Student: What chemical problem does this site pose?

Tutor: The target, a probable transcriptional regulator from Flavobacterium, mixes aromatic and aliphatic side chains with polar and charged ones. A binder must cover the oily surface without leaving buried polar groups unpartnered. Both the complexes and the binding outcomes discussed here are computed, not measured.

Student: The target sequence is: MNPTLKTFPTTKFVGKNLSFSYADYRAFELWSSFMPRRKEIENAIGTNLYNIQVNPENYDFQPNTLFVKWAAVEVSSFANIPNDMETLEIESGLYAVFQYKGDQQGVAAFFKSIYMEWLPSSGYELENRPQFEILGEKYKNNDPNSEEEIWIPVKHKL

The starting design, a 79-residue minibinder, is: MSSRELRSFLLEVIALRIISSFLERNGGNFDKVFEKIAGLLDDRSRRRARRTFRRLKRNGASSSEIVEYFRSILVEVLR

The predicted pose of the binder on its target:
């Protein structure tokens, strides 16, 4: 499994967010509130959906620790933000980009190949910056033909 | 951090990443997530894990305790 290394440019987003934890996982609530309203966003660039996770400083990877999840779209400007939506700007940075095709059955092998096989010998290490998935027109929930991009924030090892 | 310490840390992080992916794809339903995790086990281990999961639920285990249990299974599978 070999990623593409890309610099993600400074990018503007509009969407909804919710703070929760792995022990109280509320992504369905978030996406259910966002999807009916996504077309209200006037300055959207393209049709991709972004599933973004922003971890707290010194994130400890414990089940009860809160992080912020976003359901969002890329925008050209922050003009005319819909009621009860918020803005996010992700600063430019290096990402390892992986293409995932499949349903949930392949997920464990996919992440094992990234984190246990590729990452340790890659010359890169994880960085605490927003991580996200890009869900395009080929994304289908629990479908073996579903496709999505997985963007993992990295930096060069010194 | 030694290579062994880094590997152990990554196993814990990856397990949570897998759990979150299953939670997203299954509407946050722990029963469905358990079945995906159990599908990675051999028959004997799967039967043991199912008994333990049912016991945790009967005994009122918190969501955090259940997620930690899921993580422990995945760490062993990925090891």
């Amino acid at each position: 499994m070999n990623p593409t290394l890309k610099t993600f440019p400074t990018t503007k987003f509009v969407g909804k967010n919710l703070s929760f934890s792995y022990a109280d996982y509320r992504a369905f609530e978030l996406w259910s509130s966002f999807m009916p309203r996504r077309k209200e966003i006037e300055n959207a660039i393209g049709t991709n959906l972004y599933n973004i996770q922003v971890n707290p400083e010194n994130y400890d990877f414990q089940p009860n620790t809160l992080f912020v999840k976003w359901a969002a779209v890329e925008v050209s400007s922050f003009a005319n933000i819909p009621n009860d939506m918020e803005t996010l700007e992700i600063e430019s940075g290096l990402y390892a980009v992986f293409q995932y095709k499949g349903d949930q059955q392949g997920v464990a092998a996919f992440f094992k190949s990234i984190y246990m096989e590729w990452l340790p010998s890659s010359g890169y290490e994880l960085e605490n910056r927003p991580q996200f998935e890009i869900l395009g027109e080929k994304y289908k929930n629990n479908d073996p033909n579903s496709e999505e991009e997985i963007w993992i924030p990295v930096k060069h090892k010194l | 951090m030694s290579s062994r310490e880094l590997r152990s840390f990554l196993l814990e992080v990856i397990a949570l990443r897998i759990i979150s992916s299953f939670l997203e794809r299954n509407g946050g339903n722990f029963d469905k997530v358990f079945e995906k995790i159990a599908g990675l086990l051999d028959d004997r281990s799967r039967r043991r894990a199912r008994r333990t999961f049912r016991r945790l639920k009967r005994n009122g285990a918190s969501s955090s305790e259940i997620v930690e249990y899921f993580r422990s299974i995945l760490v062993e599978v990925l090891r």

What happens with F22K and N26Y in the binder's first helix?

Tutor: Predicted binding is much weaker. Binder Phe22 rests against target Gln104 and Val107, and binder Asn26 hydrogen-bonds to that glutamine. The mutant has no reliable placement. Lysine may suit the valine poorly, but the two replacements cannot be separated.

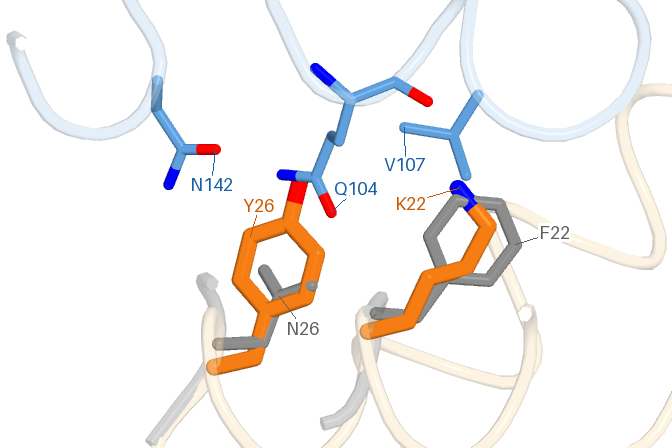
F22K and N26Y are overlaid on the earlier pose near target Gln104 and Val107, with old side chains gray, new ones orange and target residues blue. Only one of the repeated predictions is pictured each time, with dashes for its possible hydrogen bonds; the text counts only contacts that most of the models share.

Student: What about L16I with L78F, in the first and fourth helices?

Tutor: The modelled interface improves, and this becomes the parent sequence. Both positions keep their target partners: Tyr22 and Phe61 for Ile16, Lys112 for Phe78. Binder Phe9, Leu10 and Val13 gain contacts with target Leu126, Pro120 and Tyr115, respectively, suggesting a snugger helix.

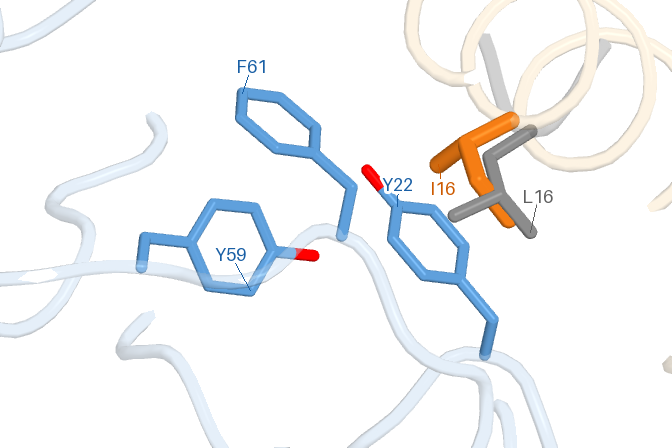
L16I is shown with target Tyr22, Tyr59 and Phe61.

Student: And L6N, L10M, R25K and F30W?

Tutor: That combination is computed to be strongly unfavorable. Binder Arg25 had a salt bridge to target Glu148 and a backbone hydrogen bond with target Asn142; lysine loses both and bonds to target Tyr139. Binder Met10 trades target Pro120 for Leu126, while positions 6 and 30 remain peripheral. The lost polar pairings may contribute.

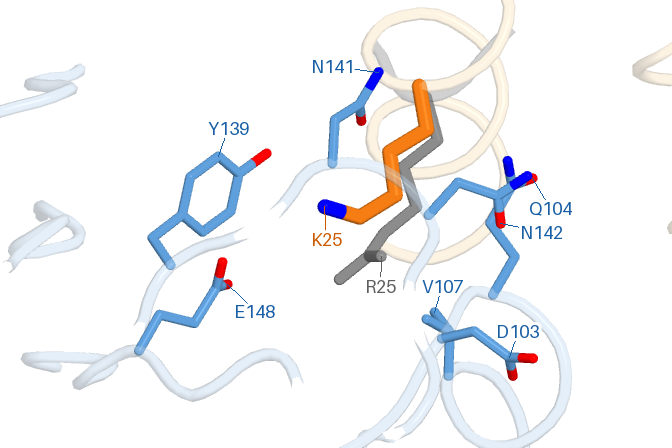
R25K appears among target Gln104, Tyr139, Asn142 and Glu148.

Student: Suppose the replacements are R17G, L23F, L40F and E68Q.

Tutor: The mutant is predicted to bind far worse, with no dependable pose. Binder Arg17 lies against target Phe111 and Tyr115, hydrogen-bonds to that tyrosine and pairs with target Glu133. Glycine offers none of this and destabilizes helices, though the other replacements could also matter.

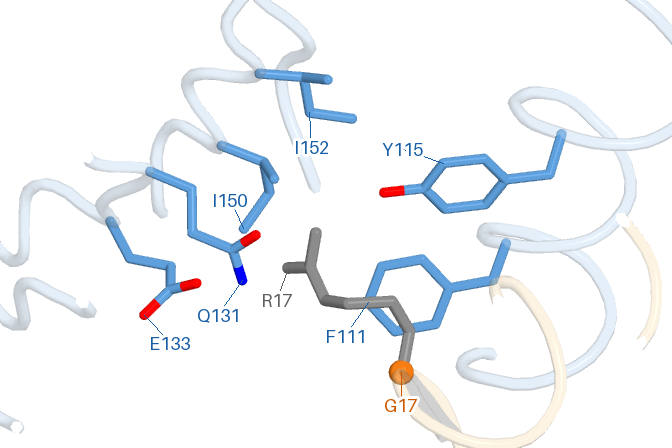
R17G is superimposed on the earlier pose beside target Phe111, Tyr115 and Glu133.

Student: What does R7V do alone?

Tutor: The modelled interface deteriorates sharply, and the binder's position becomes uncertain. Binder Arg7 leans on target Met116. Valine is shorter and less comfortable in helices, but that one contact hardly explains so large an effect.

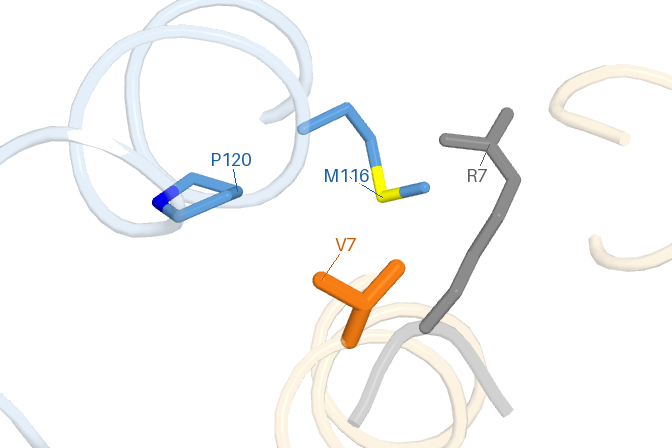
R7V is laid onto the earlier pose near target Met116 and Pro120.

Student: How about R17A, I18V, N26A and L40F?

Tutor: Predicted binding is far weaker. No convincing complex forms. Alanines cannot supply the polar bonds of binder Arg17 and Asn26, while binder Ile18 and Leu40, both touching target Ala108, change size. No single cause can be picked out.

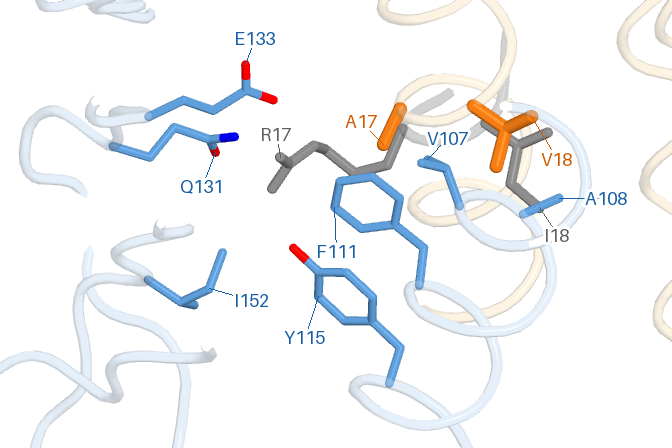
R17A and I18V are shown with target Ala108, Phe111, Tyr115 and Glu133.

Student: And I18P by itself?

Tutor: It is computed to be highly unfavorable. Binder Ile18 nestles against target Ala108 and Phe111; with proline, no trustworthy pose emerges. Proline lacks the backbone hydrogen a helix needs, so it probably distorts the main binding helix.

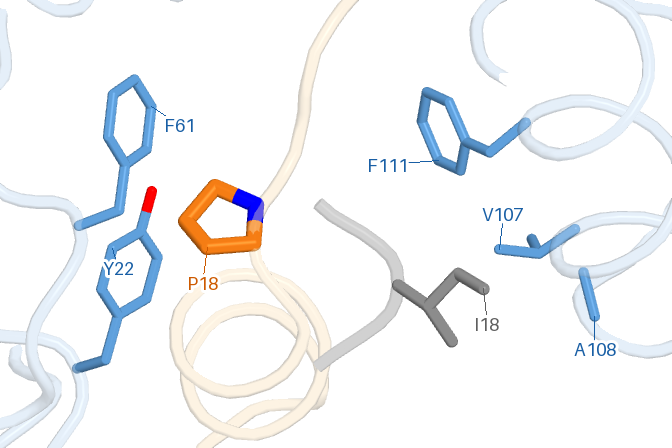
I18P is overlaid on the earlier pose near target Val107, Ala108 and Phe111.

Student: What if it is I18S?

Tutor: This mutant is predicted to bind worse, though less drastically than with proline. The binder sits differently, and its Ser18 makes no consistent target contact. A small hydroxyl side chain presumably cannot replace isoleucine on that nonpolar patch.

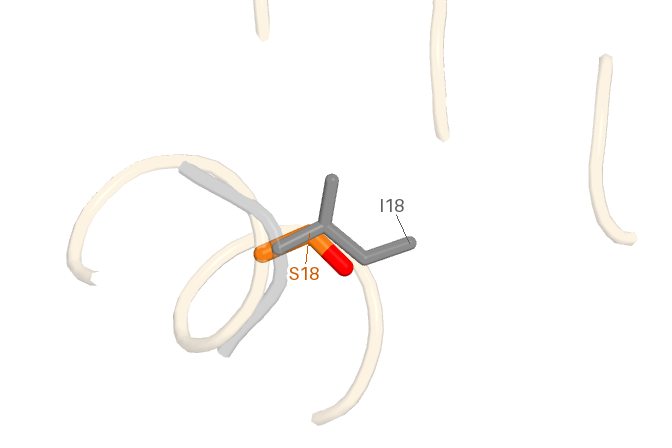
I18S is shown with the old binder laid onto the new pose and no target residue close enough to draw.

Student: What comes of E24W with V67A?

Tutor: The modelled interface deteriorates greatly, leaving no credible arrangement. Binder Glu24 hydrogen-bonds to target Tyr25 and Asn51 and pairs with target Lys69. Tryptophan may crowd that polar spot, while alanine trims binder Val67, which touches target Tyr22, Ala23 and Pro63.

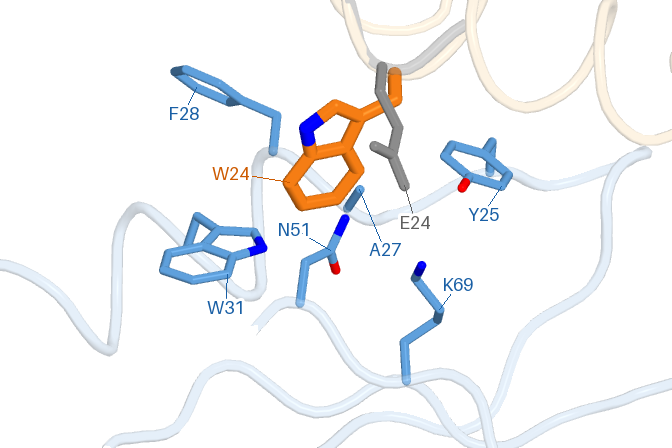
E24W is superimposed on the earlier pose among target Tyr25, Asn51 and Lys69.

Student: Take L10A, R17I, F22N and R25K.

Tutor: Together they are computed to be very unfavorable, and the binder cannot be placed with confidence. Its Leu10 and Phe22 give up nonpolar bulk, and isoleucine cannot preserve the salt bridge from binder Arg17 to target Glu133. Several losses probably add up.

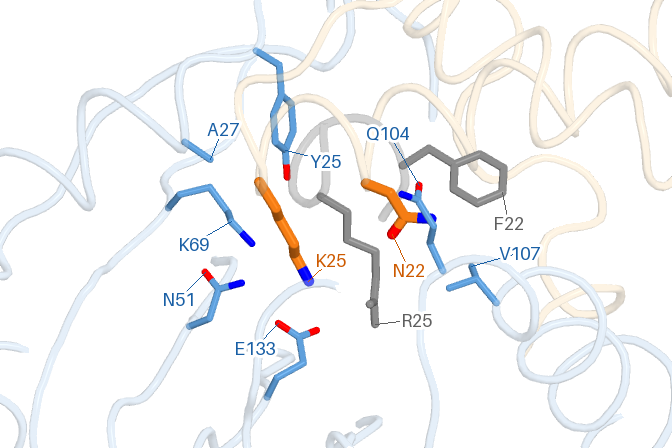
R25K and F22N are laid onto the earlier pose with target Gln104, Val107 and Glu133.

Student: What does E24D do?

Tutor: Predicted binding is stronger, so it joins the parent sequence. Binder Asp24 keeps the hydrogen bond and packing with target Tyr25 but gives up target Asn51 and Lys69. It also no longer sits close to the like charge of target Glu133, and that relief may outweigh the losses. Elsewhere, binder Glu12 gains a hydrogen bond to target Gln62.

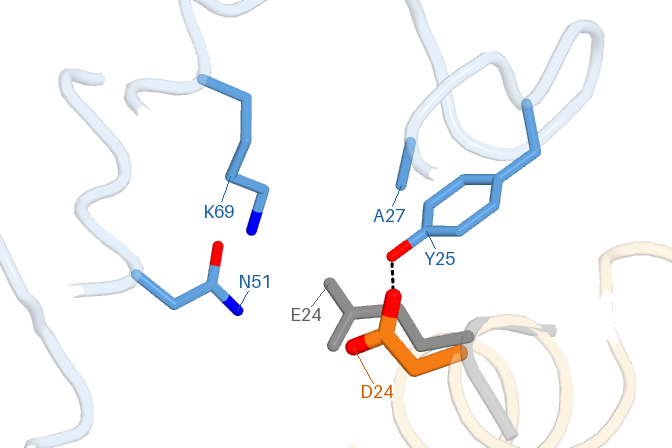
E24D is shown with target Tyr25, Asn51 and Lys69.

Student: And R7Q, F9Y, L10W and S63A?

Tutor: The mutant is predicted to bind much worse. Binder Gln7 lets go of target Met116, and binder Tyr9 keeps target Phe61 but loses Leu126. Binder Trp10 reaches target Leu119 and Leu126, and binder Ala63 meets target Ala23. Yet binder Ile14 leaves target Phe111, so the larger rings may shift the helix.

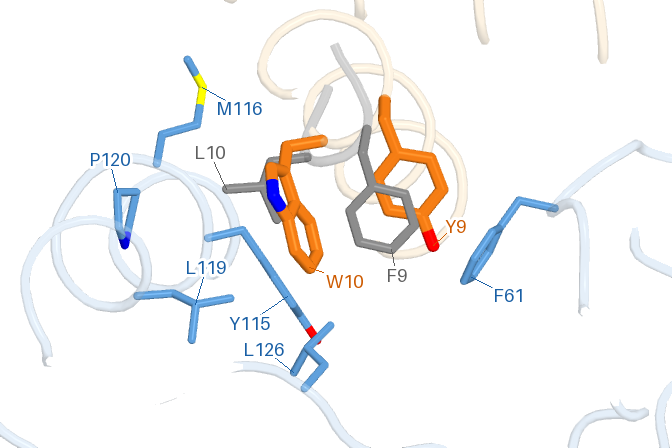
L10W and F9Y appear beside target Phe61, Tyr115, Leu119 and Leu126.

Student: How do F9M, I18V, D24W and L40G fare?

Tutor: Predicted binding is far weaker, with no reliable pose. Three nonpolar binder side chains shrink, two of them beside target Ala108, and a bulky ring replaces the aspartate bonded to target Tyr25. Any of these could be responsible.

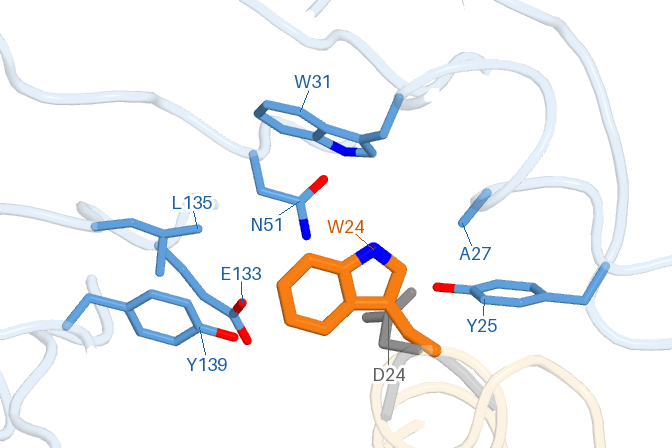
D24W is shown among target Tyr25, Trp31, Asn51 and Glu133.

Student: What about L10S, L23F, D24M and V67L?

Tutor: The modelled interface deteriorates severely, and the placement is unresolved. Serine removes binder Leu10's oily cover for target Tyr115 and Pro120. Binder positions 23 and 24 both grow beside target Tyr25, sacrificing a carboxylate, and position 67 grows too. Lost packing and crowding are both plausible.

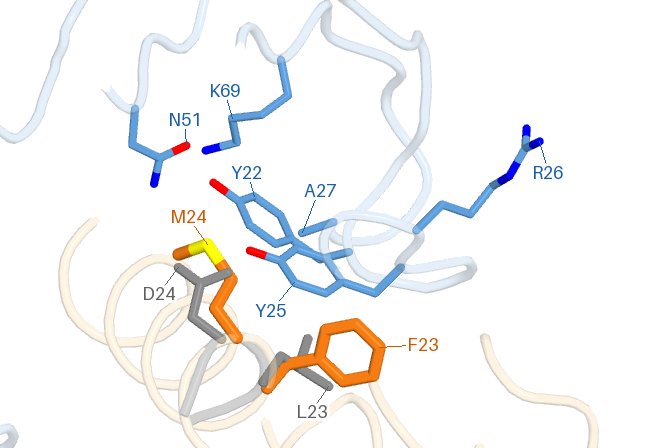
D24M and L23F are overlaid on the earlier pose near target Tyr22, Tyr25 and Asn51.

Student: And L11P?

Tutor: It is computed to be strongly unfavorable. Binder Leu11 touches target Met116, whereas proline does not, and binder Arg7 and Phe9 also lose contacts. That spread suggests a disturbed helix.

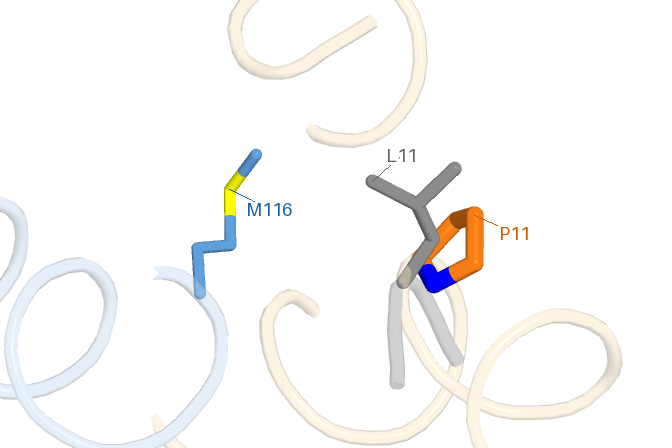
L11P is shown with target Met116.

Student: What happens with E12T, I16F, S21K and R25Y?

Tutor: This mutant is predicted to bind better and becomes the parent sequence. Binder Ser21 only touched target Val107; lysine adds packing on target Phe111 and salt bridges to target Glu133 and Glu148. Binder Tyr25 gives up arginine's bridge to that same Glu148 but spreads over target Asp103, Gln104, Val107 and Asn142. Binder Thr12 swaps the bond to target Gln62 for contact with Phe61, and binder Phe16 stays against target Tyr22 and Phe61. Lysine may take over the charge pairing while tyrosine covers surface, but the credit belongs to the set.

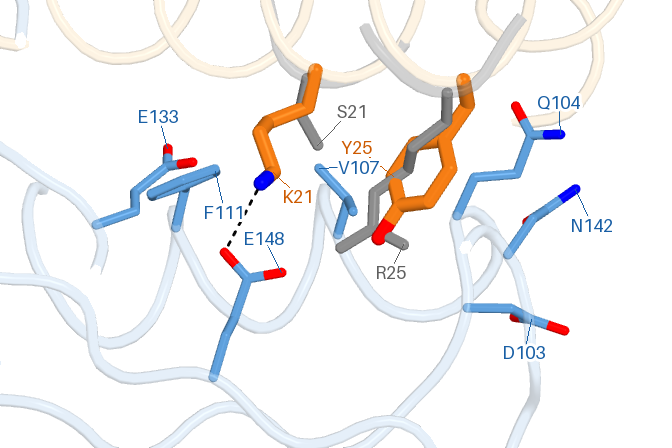
R25Y and S21K appear with target Gln104, Val107, Phe111, Glu133 and Glu148.

Student: And R7M, Y25N, N26H and E68R?

Tutor: Predicted binding is weaker. Binder Met7 still touches target Met116, binder His26 still bonds to target Gln104, and binder Arg68 only grazes the surface. Binder Asn25 gains a hydrogen bond to that glutamine but loses target Asp103, Val107 and Asn142, so reduced coverage is a likely contributor.

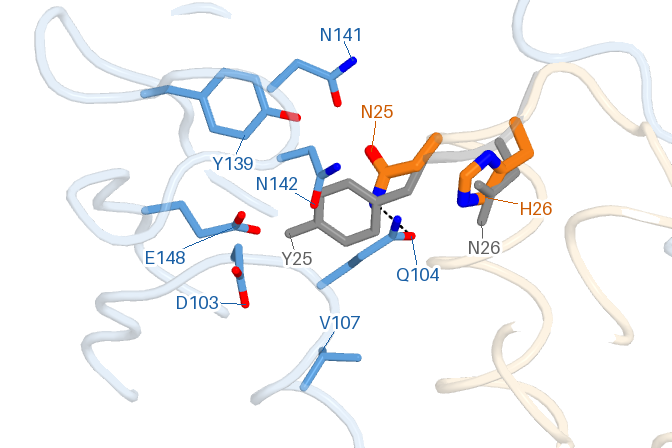
Y25N and N26H are shown with target Asp103, Gln104, Val107 and Asn142.

Student: Which design is best overall?

Tutor: The one carrying E12T, L16F, S21K, E24D, R25Y and L78F relative to the start. It is predicted to bind far better than the starting design, with a confidently modelled interface.

Its sequence is: MSSRELRSFLLTVIAFRIISKFLDYNGGNFDKVFEKIAGLLDDRSRRRARRTFRRLKRNGASSSEIVEYFRSILVEVFR

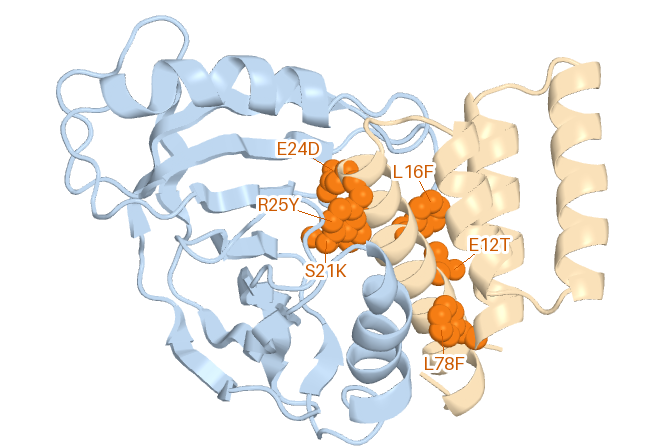
The final complex shows the target in pale blue and the binder in pale orange, with side chains that differ from the start as orange spheres.

Student: So what does this target want from a binder?

Tutor: The predictions favor an unbroken first helix with a nonpolar face. Binder Leu10, Leu11, Ile14 and Ile18 cover the target helix from Ala108 to Met116, with Arg7 reaching the methionine. Binder Phe9, Val13 and Phe16 meet target Phe61, while binder Phe22 and Tyr25 lie over target Gln104 and Val107.

They also favor long, positive side chains at binder positions 17 and 21, facing target Glu133 and Glu148, and a short aspartate at 24, bonded to target Tyr25. The modelled results argue against proline in this helix, serine at 18 and valine at 7. Bulky residues at 24 and loss of Arg17 also look unfavorable, though that evidence comes only from combined replacements.